# Side-chain requirements for a nanobody against a chemoreceptor zinc-binding domain

The target is a chemoreceptor zinc-binding domain-containing protein from Gammaproteobacteria: MANKAFFMLRLNDHIQYLRKMDAALKSESDFLGSTHQDCKLGKWIYGEALDEIAALQDYAKAKAIYDSMLGPHEQFHAAGHKALECKKVGNEAGAQAAMTEMHILSNTLTTKLLELDKLS

The starting binder is a 120-residue nanobody (VHH): QVQLQESGGGLVQPGGSLRLSCAASGFTLRDYLSYWVRQAPEKGLEWVSTIARFTNKTLYKDSVKGRFTVSRDNAKNTLYLQMNSLKPEDAAQYYCAADGTAGYRAQFYRGQGTQVTVSS

Here is the predicted structure of the unmutated complex.
Amino acid sequence: MANKAFFMLRLNDHIQYLRKMDAALKSESDFLGSTHQDCKLGKWIYGEALDEIAALQDYAKAKAIYDSMLGPHEQFHAAGHKALECKKVGNEAGAQAAMTEMHILSNTLTTKLLELDKLS
Amino acid sequence: QVQLQESGGGLVQPGGSLRLSCAASGFTLRDYLSYWVRQAPEKGLEWVSTIARFTNKTLYKDSVKGRFTVSRDNAKNTLYLQMNSLKPEDAAQYYCAADGTAGYRAQFYRGQGTQVTVSS
């Protein structure tokens, strides 16, 4: 029986973080972000993720996707923090550039989680 | 210095048994997803068996289930593969490998391998 719910749960975790960050950037919440290790997706990535993908039929392909998430995930958090910092100092052009980068990286992460889900 | 060193290969008759060892140095094997792969001449790498880090759950390629047993001795920092009821198709260079993240970066280690030969 396929374990598809686990990767969709991770996608949901990422989307919820993105929604909190977007609300903070609109001054609609006090969310300050977290490090890439401390968010729910990050805790899964550096926790049980390798064990979960080890059970997949095509581990080599799943591992390649997993490895390719690590950089973009860290960069996503960095872009979000940069956007918040730019907002604090009134740098609207910097904030918009960082927000654009954050959303591009979010789309990358979403795509990779969907790819893992298809291998499950 | 990080190293995985396989041993225990050799020549065995069909139906015989061998126990492979993979000693890790420079890192703690328990913190990594550990597994065995093999390569027969002019063939690609083939996954054989994995042991999970947290649950100690073991996974096997279908063709070796019931014949091979993977285990890990944390005190000796060593991964084992007990191979019983060996068949000519099991003849290959056997490698142990470890996947993990150190410093939140992907880390992969593989040894130089040990040869298993099954006489017909």
């Amino acid at each position: 029986m396929a374990n598809k719910a686990f990767f969709m749960l991770r996608l949901n975790d990422h989307i919820q973080y993105l929604r909190k960050m977007d609300a903070a950037l609109k001054s609609e919440s006090d969310f300050l972000g977290s490090t890439h290790q401390d968010c729910k997706l990050g805790k899964w990535i550096y926790g049980e993720a390798l064990d979960e993908i080890a059970a997949l039929q095509d581990y080599a392909k799943a591992k390649a996707i997993y490895d390719s998430m690590l950089g973009p995930h860290e960069q996503f958090h960095a872009a979000g923090h940069k956007a918040l910092e730019c907002k604090k100092v009134g740098n609207e052009a910097g904030a918009q550039a960082a927000m654009t980068e954050m959303h591009i990286l979010s789309n990358t992460l979403t795509t990779k989680l969907l790819e893992l889900d298809k291998l499950s | 210095q990080v190293q995985l060193q396989e041993s225990g290969g050799g020549l065995v008759q069909p139906g015989g048994s061998l126990r492979l060892s993979c000693a890790a140095s420079g890192f703690t094997l328990r913190d990594y997803l550990s597994y065995w792969v093999r390569q027969a001449p002019e063939k690609g790498l083939e996954w054989v068996s994995t042991i999970a880090r947290f649950t100690n759950k073991t996974l096997y390629k279908d063709s070796v289930k019931g014949r091979f047993t993977v285990s890990r001795d944390n005190a000796k920092n060593t991964l084992y593969l007990q191979m019983n009821s060996l068949k000519p198709e099991d003849a290959a260079q056997y490698y142990c490998a470890a996947d993990g993240t150190a410093g939140y970066r992907a880390q992969f280690y593989r040894g130089q391998g040990t040869q298993v030969t099954v006489s017909s």

The site is mostly helical and mixes acidic target residues (Glu48, Asp51, Asp67, Glu74) with nonpolar and aromatic ones (including Tyr46, Leu50, Ala54, Tyr59 and Tyr66). It also contains Lys63 and the loop residues His36 and Gln37. Numbering is sequential along each chain and follows no antibody scheme.

All structures and binding outcomes here are predictions, unsupported by experiment. Each candidate carries mutations in the binder and is compared with the template, the best design up to that point.

## Tyr104Arg

Evaluated in the starting design, Tyr104Arg is predicted to hurt binding. The mutation replaces an aromatic ring in CDR3 with a flexible cation. Neither design is placed reliably on the target, so contacts cannot explain the result.

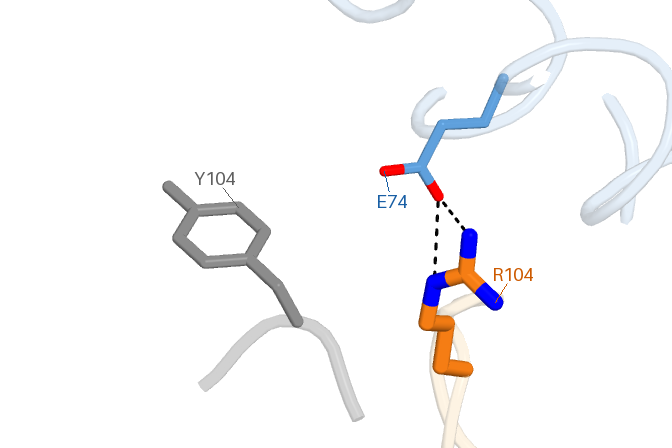
Tyr104Arg near target Glu74, with the template overlaid on the candidate's pose, the old side chain in gray, the new in orange and target residues in blue. The close-ups each come from a single predicted structure, whose polar contacts are dashed; the description keeps to bonds found in a majority of the models.

## Asp99Ser

With Asp99Ser in place, modelled engagement of the target is worse than with the template. CDR3 loses a negative charge, and the binding mode remains uncertain.

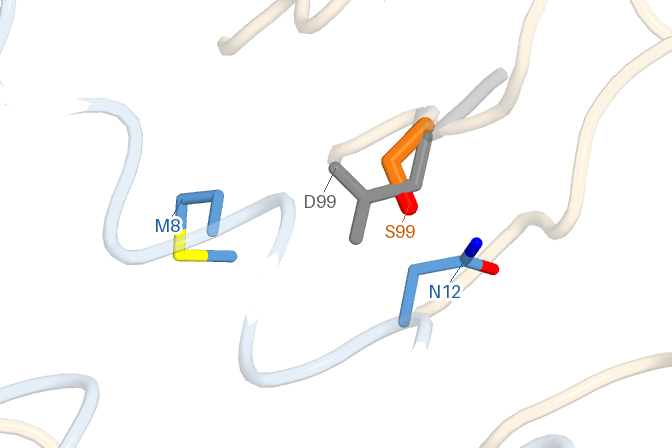
Asp99Ser with target Met8 and Asn12, the template overlaid on the candidate's pose.

## Thr101Ile and Ala106Tyr

Applied to the template, Thr101Ile and Ala106Tyr are expected to disfavor binding. Both add nonpolar surface to CDR3, but no dependable complex emerges in which to separate their effects.

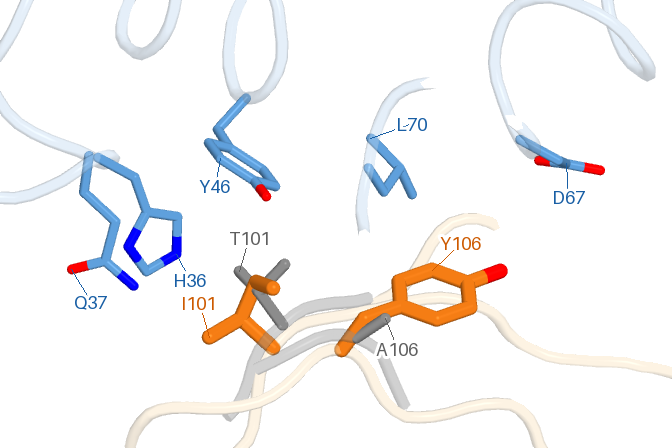
Thr101Ile and Ala106Tyr in an overlay with target His36, Gln37, Tyr46, Asp67 and Leu70.

## Arg53Trp

Evaluation of Arg53Trp indicates a loss in predicted binding. A bulky, neutral indole replaces a cation in CDR2. The charge may matter, although neither model is certain enough to identify a partner.

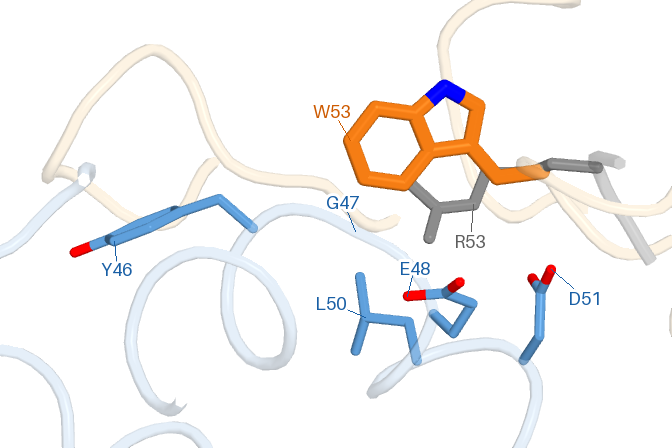
Arg53Trp beside target Tyr46, Gly47, Glu48, Leu50 and Asp51.

## Tyr104Gly and Arg105Lys

The candidate carrying Tyr104Gly and Arg105Lys is computed to engage the target less well than the template. CDR3 loses a ring and gains flexibility while keeping its charge, and its position on the target stays unresolved.

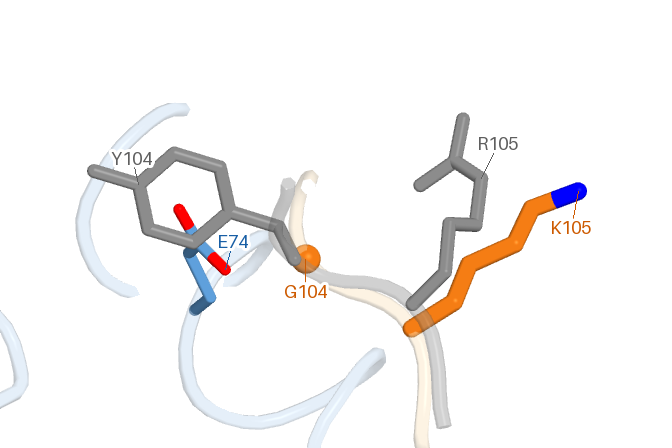
Tyr104Gly and Arg105Lys in an overlay with target Glu74.

## Leu33His and Tyr35Ala

Introduced together, Leu33His and Tyr35Ala disfavor predicted binding. Reduced hydrophobic surface in CDR1 is a possible cause, but there are no trustworthy contacts to confirm it.

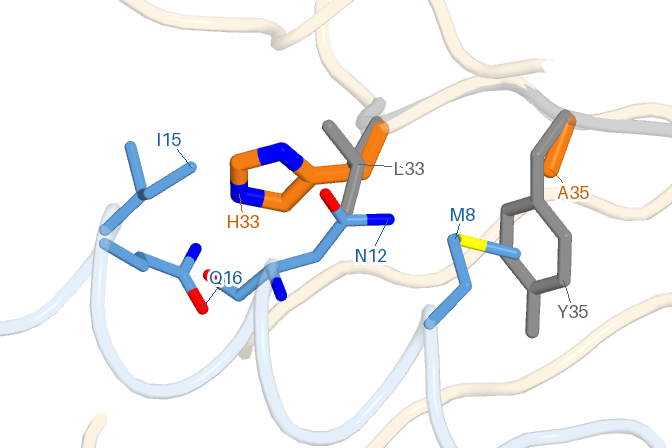
Leu33His and Tyr35Ala in an overlay with target Met8, Asn12, Ile15 and Gln16.

## Phe54Asn

Assessed alone, Phe54Asn hurts modelled binding. A small polar amide takes the place of a CDR2 ring, again without a reliable structure to interpret. The starting design remains the template.

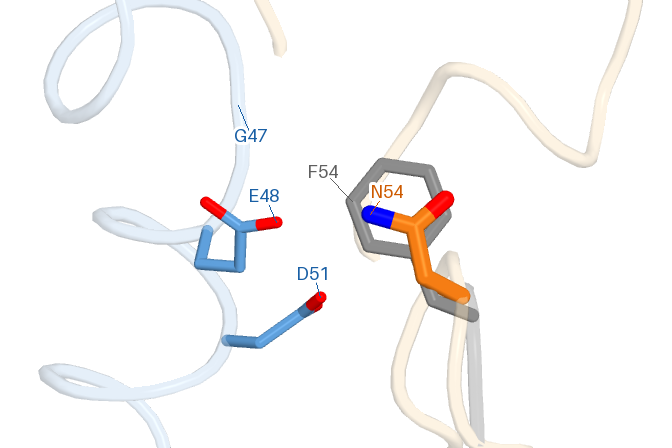
Phe54Asn beside target Gly47, Glu48 and Asp51.

## Phe108Asp

With Phe108Asp in place, the target is predicted to be engaged far better than by the template. The nanobody now adopts a well-defined pose, in which Asp108 of CDR3 forms a salt bridge with target Lys63. Phenylalanine cannot make this charge pair, which plausibly helps fix the orientation and outweighs any repulsion from nearby target Asp67. This candidate becomes the template.

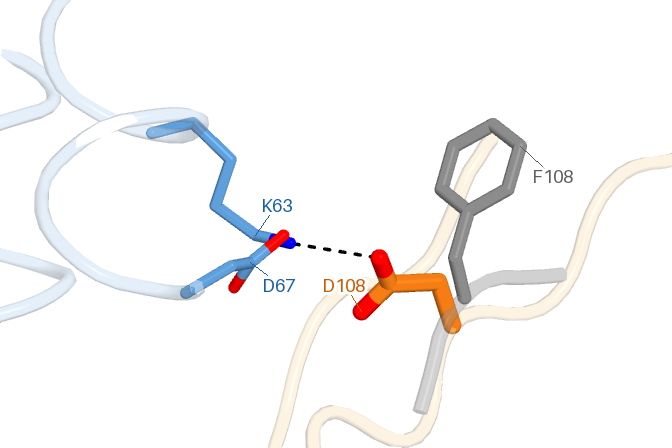
Phe108Asp with target Lys63 and Asp67.

## Arg53His and Phe54Met

Applied to the new template, Arg53His and Phe54Met strongly disfavor computed binding. In the template, binder Arg53 forms a salt bridge with target Asp51, hydrogen-bonds to the Gly47 backbone and rests against Leu50. Binder Phe54 lies against target Gly47 and Glu48, and both CDR2 residues hydrogen-bond to Asp51 through their backbones.

The candidate has no reliable placement. Histidine, shorter and mostly neutral, probably cannot sustain the salt bridge, although losing the phenyl ring may also contribute.

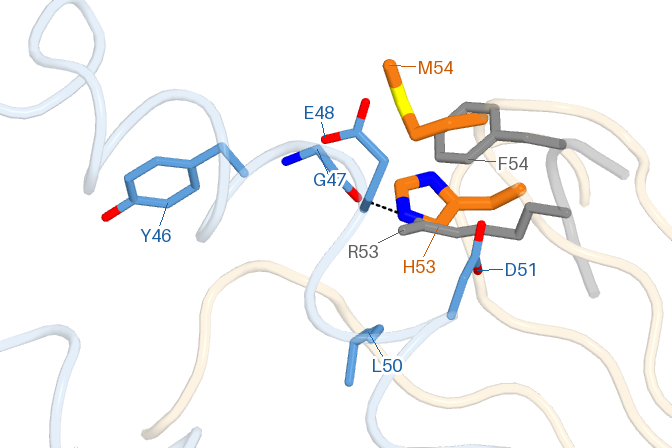
Arg53His and Phe54Met beside target Tyr46, Gly47, Glu48, Leu50 and Asp51.

## Leu33Val and Ala52Leu

Evaluated as a pair, Leu33Val and Ala52Leu greatly help predicted binding. In CDR1, Leu33 contacts target Ala54 and Tyr59, whereas valine contacts Leu50 and Asp51. In CDR2, Ala52 only grazes target Asp51, while the longer leucine packs against it.

Elsewhere, binder Tyr104 leaves target Glu74 and settles against His36, Gln37 and Tyr46. Fuller packing around Asp51 may underlie the gain, but neither mutation can be credited alone. Both are carried forward.

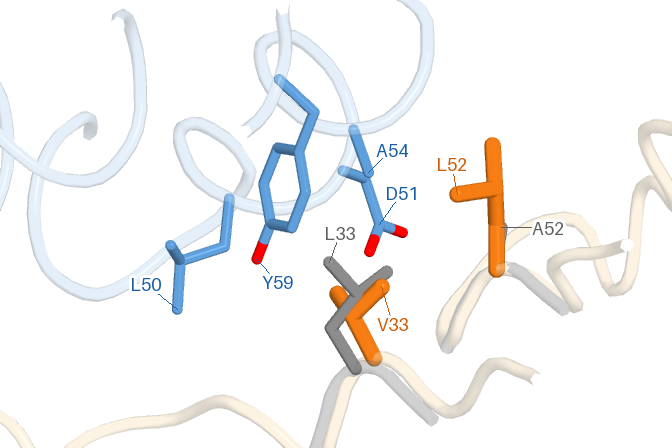
Leu33Val and Ala52Leu with target Leu50, Asp51, Ala54 and Tyr59.

## Val33Ile and Arg53Asp

With Val33Ile and Arg53Asp, modelled engagement is far worse than with the template, and the pose becomes uncertain. Isoleucine adds just one carbon to a side chain touching target Leu50 and Asp51. Aspartate, however, puts a negative charge where arginine pairs with Asp51, making charge reversal the likelier cause, though it is not tested separately.

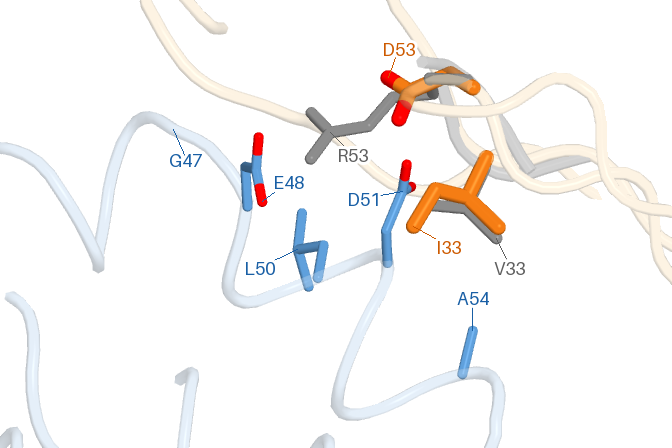
Val33Ile and Arg53Asp overlaid on the template's pose, with target Gly47, Glu48, Leu50, Asp51 and Ala54.

## Arg53Asn and Phe54Glu

On the same template, Arg53Asn and Phe54Glu are expected to disfavor binding severely. No dependable complex results. Asparagine cannot form the salt bridge to target Asp51, and glutamate brings an acid to where Phe54 meets target Glu48. Both presumably suit this acidic patch poorly.

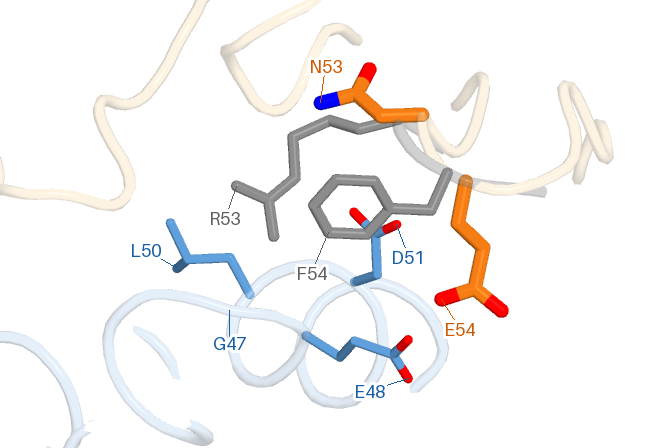
Arg53Asn and Phe54Glu overlaid on the template's pose, with target Gly47, Glu48, Leu50 and Asp51.

## Gly100Ser and Arg105Asp

Assessment of Gly100Ser with Arg105Asp shows a large loss in predicted binding. In the template's CDR3, Gly100 lightly brushes target Leu50 and Arg105 forms a salt bridge with target Glu74. The candidate cannot be positioned with confidence. Aspartate may repel Glu74, serine may crowd or constrain the loop, or both may occur.

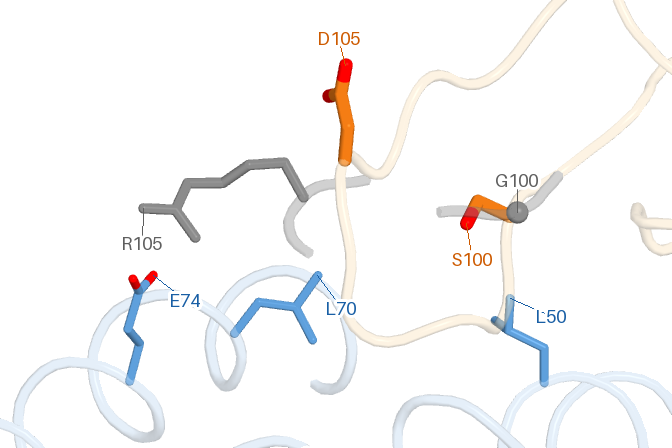
Gly100Ser and Arg105Asp overlaid on the template's pose, with target Leu50, Leu70 and Glu74.

## Arg53Tyr and Thr101Tyr

Carrying Arg53Tyr and Thr101Tyr, the nanobody is computed to engage the target far less well than the template, and its binding mode is unresolved. Tyrosine at binder position 53 offers no charge to target Asp51. Binder Thr101 nestles against target Tyr46 and Tyr66, where a much larger ring may not fit.

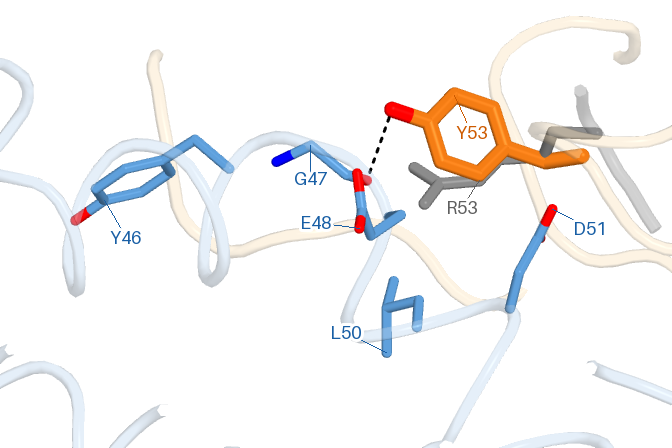
Arg53Tyr beside target Tyr46, Gly47, Glu48, Leu50 and Asp51.

## Val33His and Gly100Trp

Applied to the template, Val33His and Gly100Trp heavily disfavor modelled binding and leave no reliable pose. Both original residues border target Leu50, the glycine only marginally. A polar imidazole and a large indole could overfill this region, although their separate contributions are unknown.

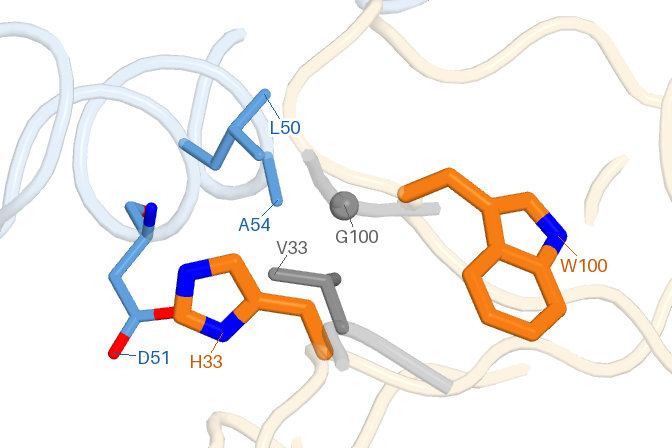
Val33His and Gly100Trp overlaid on the template's pose, with target Leu50, Asp51 and Ala54.

## Val33Leu and Tyr104Ser

Evaluated together, Val33Leu and Tyr104Ser help predicted binding. The restored Leu33 keeps valine's contacts with target Leu50 and Asp51 and also reaches Ala54 and Tyr59. Binder Tyr104 lies against target His36, Gln37 and Tyr46, whereas serine touches only His36 but adds a hydrogen bond to it.

Binder Leu59 also loses contact with target Ala55. The broader leucine packing, the new hydrogen bond or both appear to outweigh these losses, and the two mutations are retained.

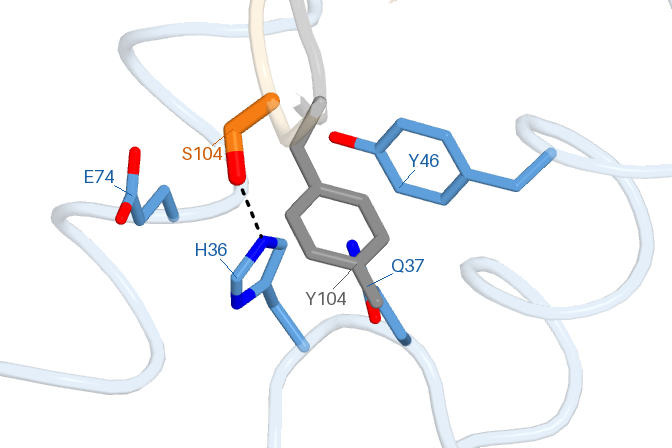
Tyr104Ser with target His36, Gln37, Tyr46 and Glu74.

## The resulting design and what the predictions favor

The best design of the series has the sequence: QVQLQESGGGLVQPGGSLRLSCAASGFTLRDYLSYWVRQAPEKGLEWVSTILRFTNKTLYKDSVKGRFTVSRDNAKNTLYLQMNSLKPEDAAQYYCAADGTAGSRAQDYRGQGTQVTVSS

It differs from the start by Ala52Leu, Tyr104Ser and Phe108Asp, with position 33 back at leucine. Its interface is modelled with confidence, and its predicted binding is far better than that of the start.

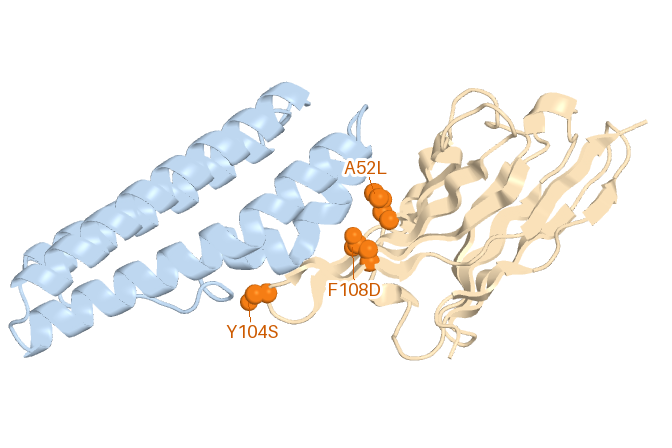
The whole final complex, with the target in pale blue, the binder in pale orange and the side chains of Ala52Leu, Tyr104Ser and Phe108Asp as orange spheres.

The predictions favor charges matched locally to the target. Aspartate at binder position 108 pairs with target Lys63 and is the only mutation to produce a gain by itself. Arginine at binder position 53 pairs with target Asp51 and hydrogen-bonds to the Gly47 backbone. Every candidate replacing it fares worse, although only Arg53Trp tests the position alone.

Around target Asp51, the favored binder side chains are hydrophobic: leucine at 33 and 52 and phenylalanine at 54, with the CDR2 backbone supplying hydrogen bonds. Binder Tyr35 rests against target Tyr59, while binder Asp99 hydrogen-bonds to that tyrosine and touches Lys63. Further along CDR3, compact residues appear suitable: glycine at 100, threonine at 101 against target Tyr46 and Tyr66, and serine at 104 beside target His36.

The predictions argue against acids at binder positions 53, 54 and 105, histidine at 33, and bulky rings at 100 and 101. These cautions come from paired mutations, so each remains an inference about the individual position.